# Side-chain swaps in a minibinder for tellurite resistance protein TerB

The target is the tellurite resistance protein TerB: MFGMFKKKARKAVAEVKKMENRDAVEATVWGAYAIAYADGTCDAKEIAVLEKTISALPAFSPFAGEVAQMSSNIRARYEASPRSANAQAYRELSDVAGTSDAVDVLCLCLDIADQDGIGEEEEVTLKKIAQSLQLSLDQYL

The starting minibinder: NISYMIKYLLKIILKVEDGDEKILKKALKQARFLKRYGKPSPENRRKLDIIEKLLIDFLEEIKQ

Modelled complex:
């Protein structure tokens, strides 16, 4: 009886951990779009580059089949309402706070933002991302 | 923060020894409290559902 419980418990923990890793991937995609829309708009070429960057991240390879769907859903939210999408982005990021993935999420968002140099509006957005993750941005610049 | 509490509950579940069912009862009460009053995100609700089902199933079996 207890031995079966321990087996089931290890399986449940592994399932939750896989869900936590997926949540961190999705939170990074939310952060990437928030950065891309930092100045209020993002054209089709910028979105295509962003989605190529996201799909190429080695950290996302275990979820490659889901990443395209995540990007499509999040892009649609931003196209409908950048303000509503931003609110959702910071909520999704806050759910990663205090997990072992939080630092990796912030660092990936920084790497994505830094591809073309971090502008003033992107830095404001990155500070909000870090705050949602309960991290200090200046420790990772 | 609900994500921190979920991590704590998983730690309890992994570390529990045979005969310590009292701590699992506390873990179940905490999971139910978080679901009812913690306003978990859909993602965190799913994690709490997994934890709750595991604990309910075991605690009901040992009552037999």
């Amino acid at each position: 009886m207890f031995g079966m419980f321990k087996k089931k418990a290890r399986k449940a923990v592994a399932e939750v951990k896989k869900m936590e890793n997926r949540d961190a991937v999705e939170a990074t995609v939310w952060g990437a779009y928030a950065i891309a829309y930092a100045d209020g708009t993002c054209d089709a070429k910028e979105i295509a580059v962003l989605e190529k960057t996201i799909s190429a991240l080695p950290a996302f390879s275990p979820f490659a089949g889901e990443v395209a769907q995540m990007s499509s859903n999040i892009r649609a939210r931003y196209e409908a309402s950048p303000r509503s999408a931003n609110a959702q982005a910071y909520r999704e990021l806050s759910d990663v706070a205090g997990t072992s993935d939080a630092v990796d999420v912030l660092c990936l968002c920084l790497d994505i933002a830094d591809q073309d140099g971090i502008g003033e509006e992107e830095e404001v957005t990155l500070k909000k991302i870090a705050q949602s993750l309960q991290l200090s941005l200046d420790q990772y610049l | 923060n609900i994500s921190y509490m979920i991590k704590y509950l998983l730690k309890i579940i992994l570390k529990v020894e045979d005969g310590d069912e009292k701590i699992l009862k506390k873990a179940l009460k905490q999971a139910r409290f978080l679901k009812r009053y913690g306003k978990p995100s859909p993602e965190n609700r799913r994690k709490l559902d997994i934890i709750e089902k595991l604990l309910i199933d075991f605690l009901e079996e040992i009552k037999q």

All structures and binding effects here are model predictions, and experiments might show otherwise.

## L10A

The swap L10A is predicted to be harmful relative to the parent, meaning the best design so far, here the starting sequence. In the binder's first helix, L10 rests against target V13 and V16. With alanine, no reliable binding pose emerges, probably because a methyl group is too short to cover this hydrophobic patch.

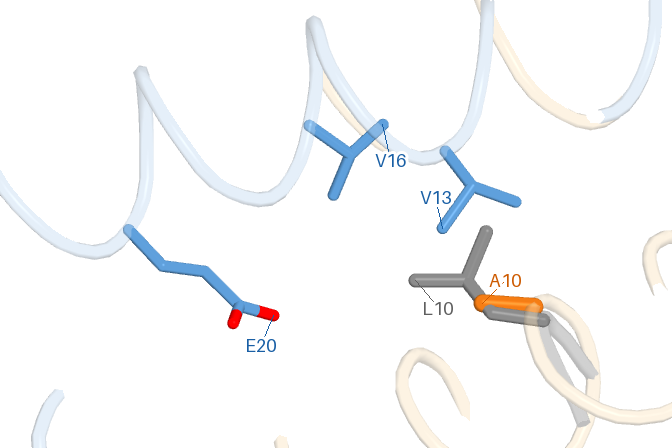
L10A overlaid on the parent's pose, with the old side chain in gray, the new one in orange, and target V13, V16 and E20 in blue. In every panel, a dashed line is a polar contact in that particular model; only those that persist from model to model count as bonds in the text.

## E17D+E43F+N44Y

Computed binding goes down sharply with E17D+E43F+N44Y. In the parent, loop residue E17 grazes target F2, while on the third helix N44 grazes target D95 and E43 sits near the target's acidic D23, E26, E92 and D95. Removing that like charge might be expected to help, yet the design cannot be placed with confidence. The aromatic rings may be too bulky here, though no swap is isolated.

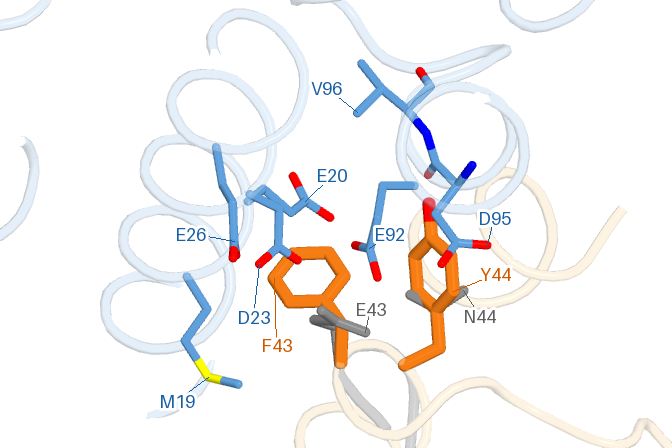
E43F and N44Y overlaid on the parent's pose, near target D23, E26, E92 and D95.

## F58Y

F58Y is predicted to be helpful, and this design becomes the parent. Late in the binder's third helix, tyrosine lies against target M1, F2 and F5, just as phenylalanine does. The unchanged contacts do not explain the gain. Possibly the hydroxyl suits a partly exposed edge while the ring preserves the packing.

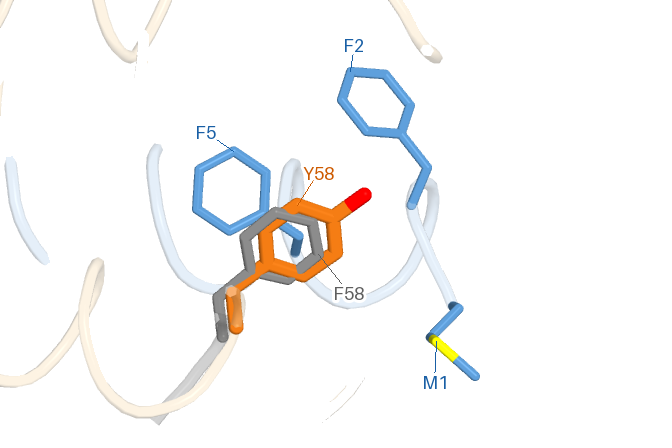
F58Y beside target M1, F2 and F5.

## L24Y

L24Y is predicted to be severely damaging. The parent's L24 reaches from the second helix to target F5, whereas the tyrosine design has no dependable pose. A larger, stiffer side chain may not fit between the binder's own helices and the target's ring.

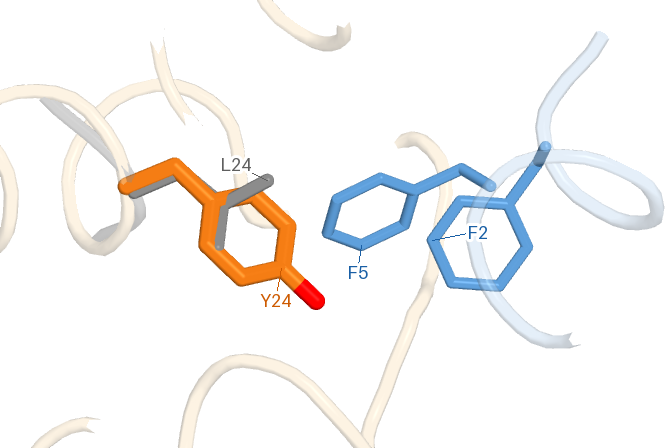
L24Y superimposed on the parent's pose, with target F2 and F5.

## L10A+K15R+R46Q

With L10A+K15R+R46Q, computed binding goes down. Binder A10 still touches target V13 but no longer target V16, R15 only brushes target K6 and V103, and Q46 loses arginine's faint contact with target M19. The binder shifts, forming a salt bridge from its K7 to target E20 but losing the hydrogen bond from its S3 to the backbone of target D95. Given its earlier result alone, L10A is a plausible cause.

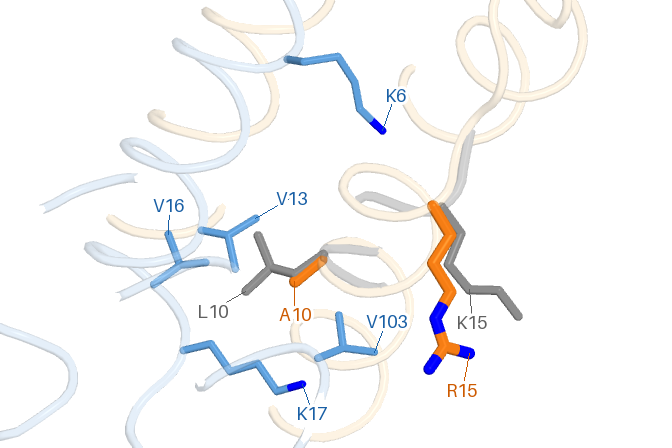
L10A and K15R near target K6, V13, V16 and V103, with the parent overlaid on the new pose.

## L10E+D18F+E43V

The combination L10E+D18F+E43V is predicted to be harmful. Binder E10 stays against target V13 and V16 and pairs with target K17, but also approaches the like charge of target E20. Binder F18 keeps the loop's contact with target F2, and V43 leaves the charge repulsion behind while hardly reaching the target. The cost of laying a carboxylate over valines may outweigh the new salt bridge, although the other swaps could contribute.

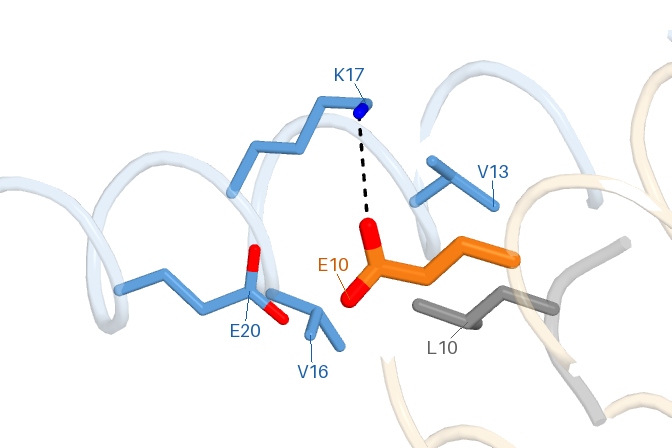
L10E among target V13, V16, K17 and E20.

## L14I+K15W+L54D

Computed binding goes down steeply for L14I+K15W+L54D, and no trustworthy pose remains. The parent's L14 lies on target R10 and V13 and hydrogen-bonds through its backbone to target K6, which binder K15 only skims. Binder L54 nestles against target F5, K8 and A9. Burying aspartate in that largely nonpolar site is a likely problem, but its effect cannot be separated from the others.

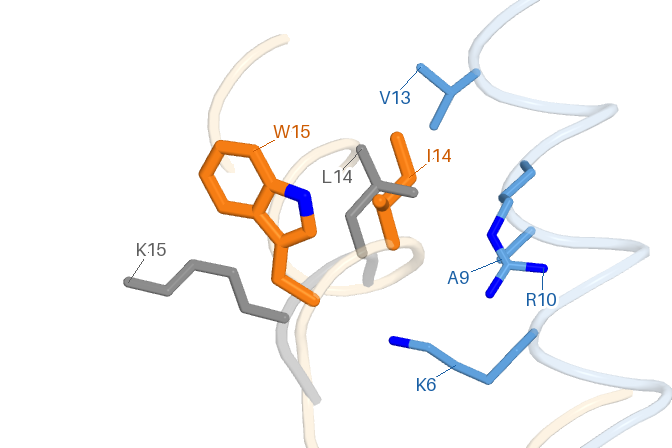
L14I and K15W overlaid on the parent's pose, with target K6, A9, R10 and V13.

## S3L

S3L is predicted to be damaging. Near the start of the binder's first helix, serine hydrogen-bonds to the backbone of target D95. Leucine has no hydroxyl and leans on target T99 instead. This suggests that a small polar group serves better here than added hydrophobic contact.

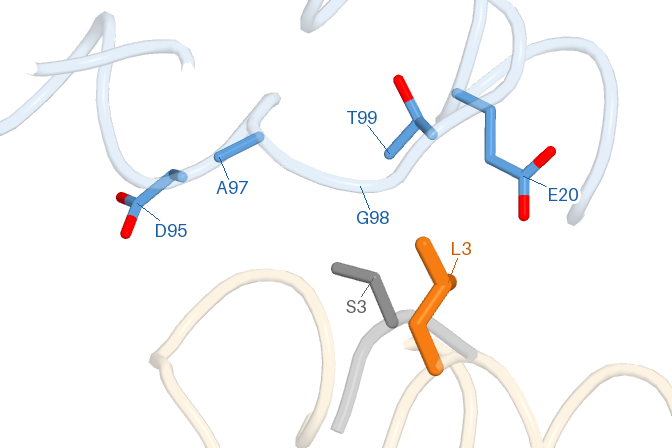
S3L beside target D95, A97, G98 and T99.

## V16W

The binder swap V16W is predicted to be very harmful. In the loop after the first helix, valine touches target F2 while its backbone hydrogen-bonds to target K6. Tryptophan reaches target F2 and F5, but the backbone bonds from binder positions 14 and 16 to K6 disappear. New salt bridges, from binder E17 to target K6 and binder E61 to target K8, do not compensate. The large ring probably pushes the loop out of its close fit.

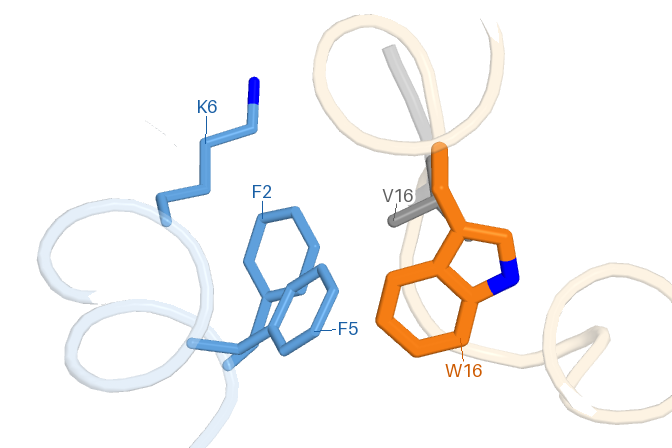
V16W against target F2, F5 and K6.

## L14I+E17D+L55T

L14I+E17D+L55T sends computed binding far down, leaving the pose uncertain. The parent's E17 and L55 only graze target F2 and F5, respectively, whereas its L14 engages target K6, R10 and V13. Isoleucine and threonine branch close to the backbone and may disturb helix packing. L14I and E17D have each appeared in another poor design, but neither is tested alone.

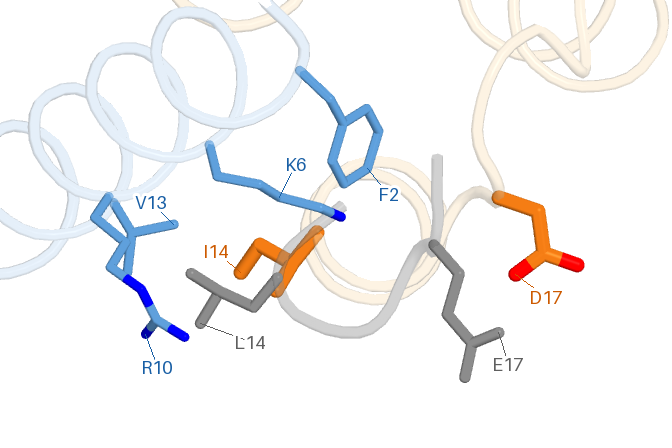
L14I and E17D with target F2, K6, R10 and V13.

## R46V

Computed binding goes down with R46V. On the binder's third helix, arginine just reaches target M19. Valine makes no lasting contact, and binder I50 also loses touch with M19. These small changes explain little, and valine's weaker preference for helices may matter.

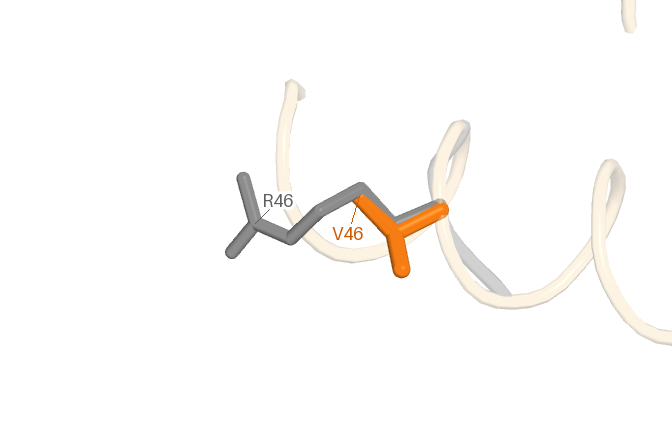
R46V with the parent overlaid on the new pose and no target residue close enough to draw.

## I13L+V16I+E61W

Together, I13L+V16I+E61W are predicted to be damaging. Binder position 13 loosens its hold on target A9, I16 moves from target F2 to F5, and W61 also settles on F5. The pose shifts, and the backbone hydrogen bonds from binder positions 14 and 16 to target K6 are lost. The resemblance to V16W suggests that the loop has little room for a larger residue, though the other swaps may share responsibility.

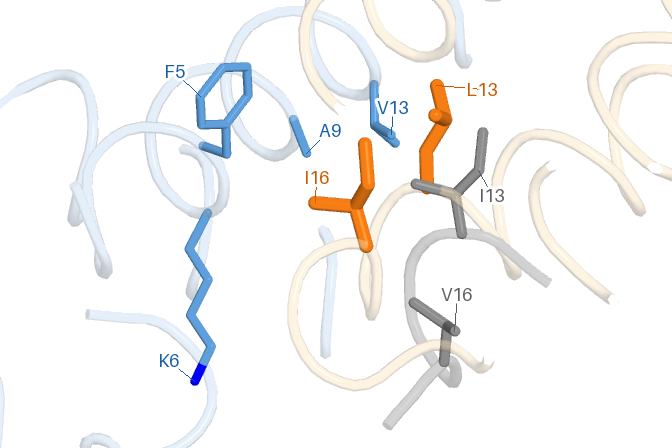
V16I and I13L near target F5, K6, A9 and V13, with the parent overlaid on the new pose.

## K7E

Computed binding goes up sharply with K7E, which joins F58Y in the new parent. Lysine at this first-helix position has no steady partner. Glutamate forms a salt bridge with target K17 and rests on target T99, apparently outweighing the nearby like charge of target E20. Binder S3 moves its hydrogen bond from the backbone of target D95 to that of A97, and binder Y4 gains contact with target Q134. The charge pair probably helps seat this end of the helix.

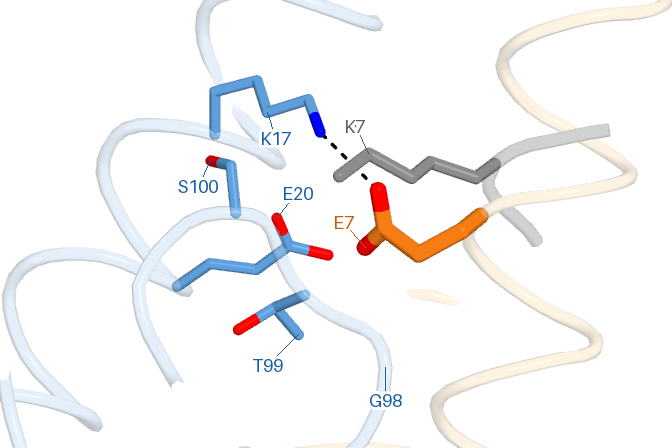
K7E among target K17, E20, G98 and T99.

## E7Q+L24Q+N44D

E7Q+L24Q+N44D is predicted to be highly damaging. Binder Q7 trades the salt bridge with target K17 for a hydrogen bond to target E20. Binder Q24 still touches target F5, but D44 loses the parent's hydrogen bond to target D95, plausibly through charge repulsion. Binder S3 and Y4 also let go of target A97. Losing the salt bridge is a likely contributor, but each swap could carry a cost.

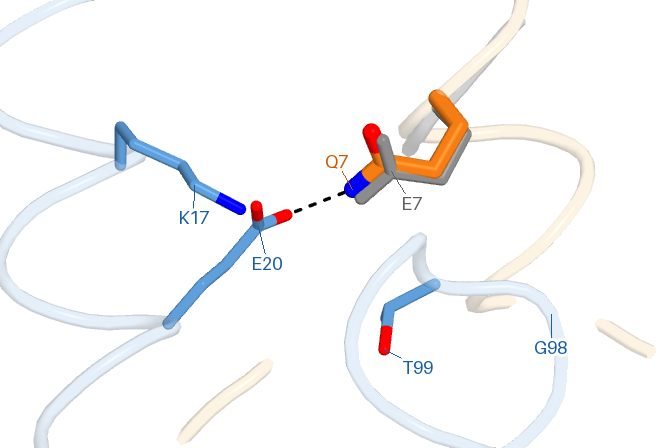
E7Q with target K17, E20, G98 and T99.

## I50V

I50V is predicted to be harmless, with about the same computed binding, so the parent keeps isoleucine. In the binder's third helix, valine retains target A12, E15 and V16 but gives up M19, while binder L54 picks up target A12. The contact between binder position 50 and target M19 therefore seems dispensable.

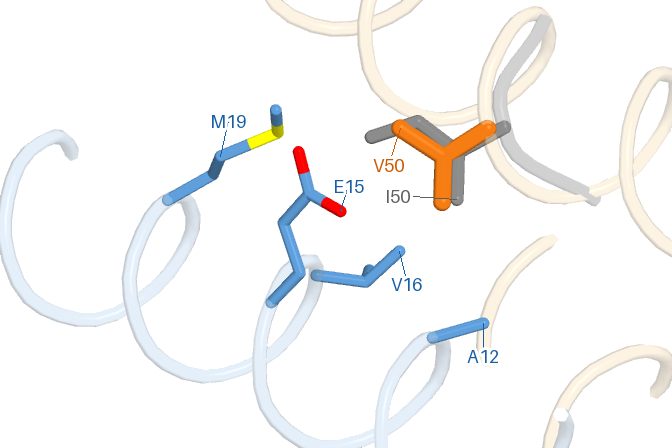
I50V facing target A12, E15, V16 and M19.

## I6P+V16L+I50L

For I6P+V16L+I50L, computed binding goes down a long way, and no convincing pose is found. The parent's I6 only skims target V16 and E20, but proline could distort the first helix. The leucines alter the loop that meets target F2, F5 and K6, and the third-helix surface over target A12, E15, V16 and M19. Any of these changes could be responsible.

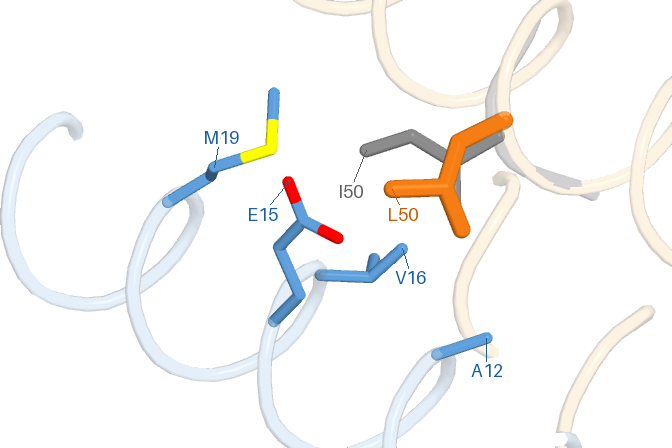
I50L overlaid on the parent's pose, with target A12, E15, V16 and M19.

## D18L+E43N+N44L

D18L+E43N+N44L is predicted to be advantageous, and all three swaps pass into the parent. Binder L18 offers target F2 a hydrophobic neighbor in place of a carboxylate. Binder N43 keeps contact with target D23, sheds the repulsion from target E26, E92 and D95, and hydrogen-bonds to E92. Binder L44 lies against target D95 instead of hydrogen-bonding to it. Charge relief and better packing are both plausible, but the credit belongs to the set.

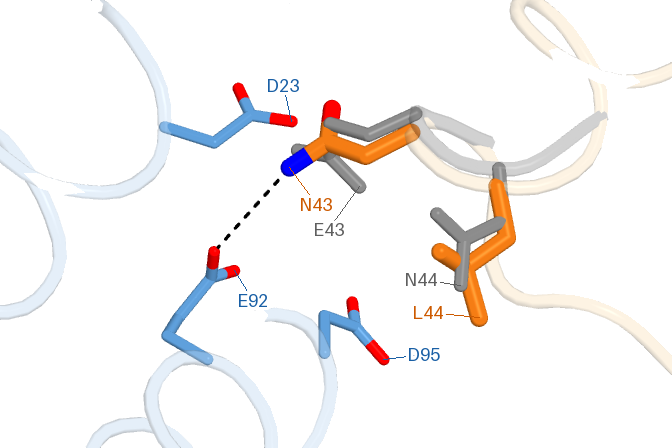
E43N and N44L beside target D23, E92 and D95.

## E7Y

E7Y is predicted to be strongly harmful. Tyrosine finds no stable partner, so the binder loses its salt bridge to target K17 and its contact with target T99. Binder Y4 leaves target A97 and G98, and S3 returns to the backbone of target D95. This single swap supports the inference that glutamate anchors the neighboring part of the helix.

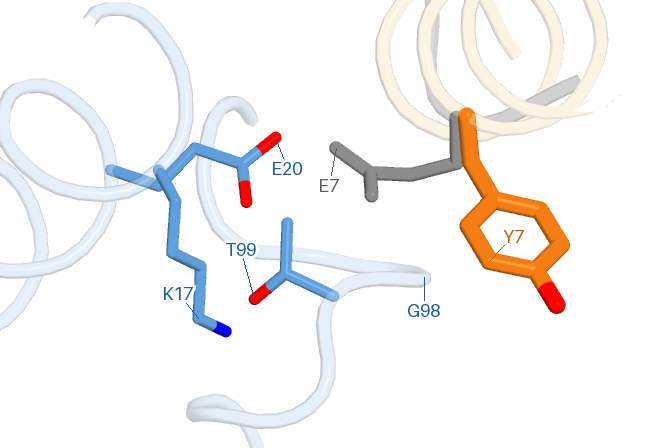
E7Y near target K17, E20, G98 and T99.

## L44Q

With L44Q, computed binding goes down. Glutamine only brushes target D95, where leucine sits snugly. Binder S3 again switches from the backbone of target A97 to that of D95, and binder Y4 loses target Q134. Leucine's shape may help seat the binder even beside an acidic residue, though this comparison does not show that it beats the original asparagine.

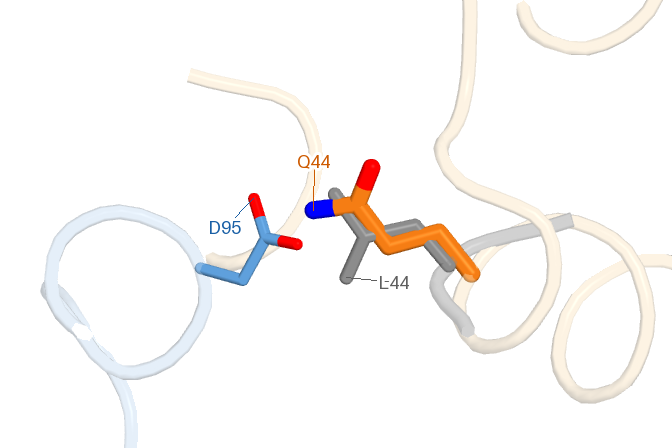
L44Q beside target D95.

## K7E+D18L+E43N+N44L+F58Y

The best design overall carries K7E+D18L+E43N+N44L+F58Y. Its computed binding is far better than that of the starting design, and its interface is predicted with confidence.

Its sequence: NISYMIEYLLKIILKVELGDEKILKKALKQARFLKRYGKPSPNLRRKLDIIEKLLIDYLEEIKQ

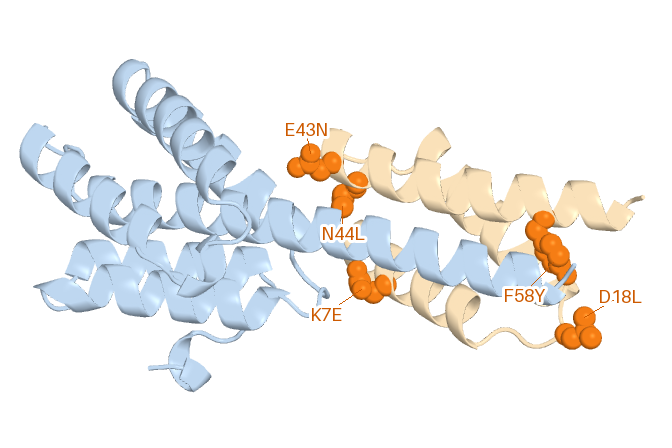
The final complex, with the target in pale blue, the binder in pale orange, and side chains that differ from the start as orange spheres.

For TerB, the predictions favor a closely fitted hydrophobic face along the target's N-terminal helical stretch. Binder L10, I13 and L14 cover target A9, R10, V13 and V16, while binder V16, L18, L24, L54 and Y58 gather around target F2 and F5. Tyrosine is preferred to phenylalanine at binder position 58, and either isoleucine or valine serves at 50.

Around that face, the predictions favor matched polar groups. The clearest is glutamate at binder position 7, opposite target K17, accompanied by serine at 3 to bond with the target backbone. Toward the target's acidic D23, E92 and D95, the best design keeps a salt bridge from K47 and a hydrogen bond from S41, and adds uncharged N43 and L44, whose advantage over the starting residues is seen only together with L18.

The predictions argue against shortening binder L10 to alanine, placing large aromatic rings at 16 or 24, replacing S3 with leucine or R46 with valine, and removing the negative charge at 7. Less directly, the combined swaps warn against acids on the hydrophobic face and proline in the first helix. Extra contacts are a poor trade when they cost the binder its backbone hydrogen bonds to target K6.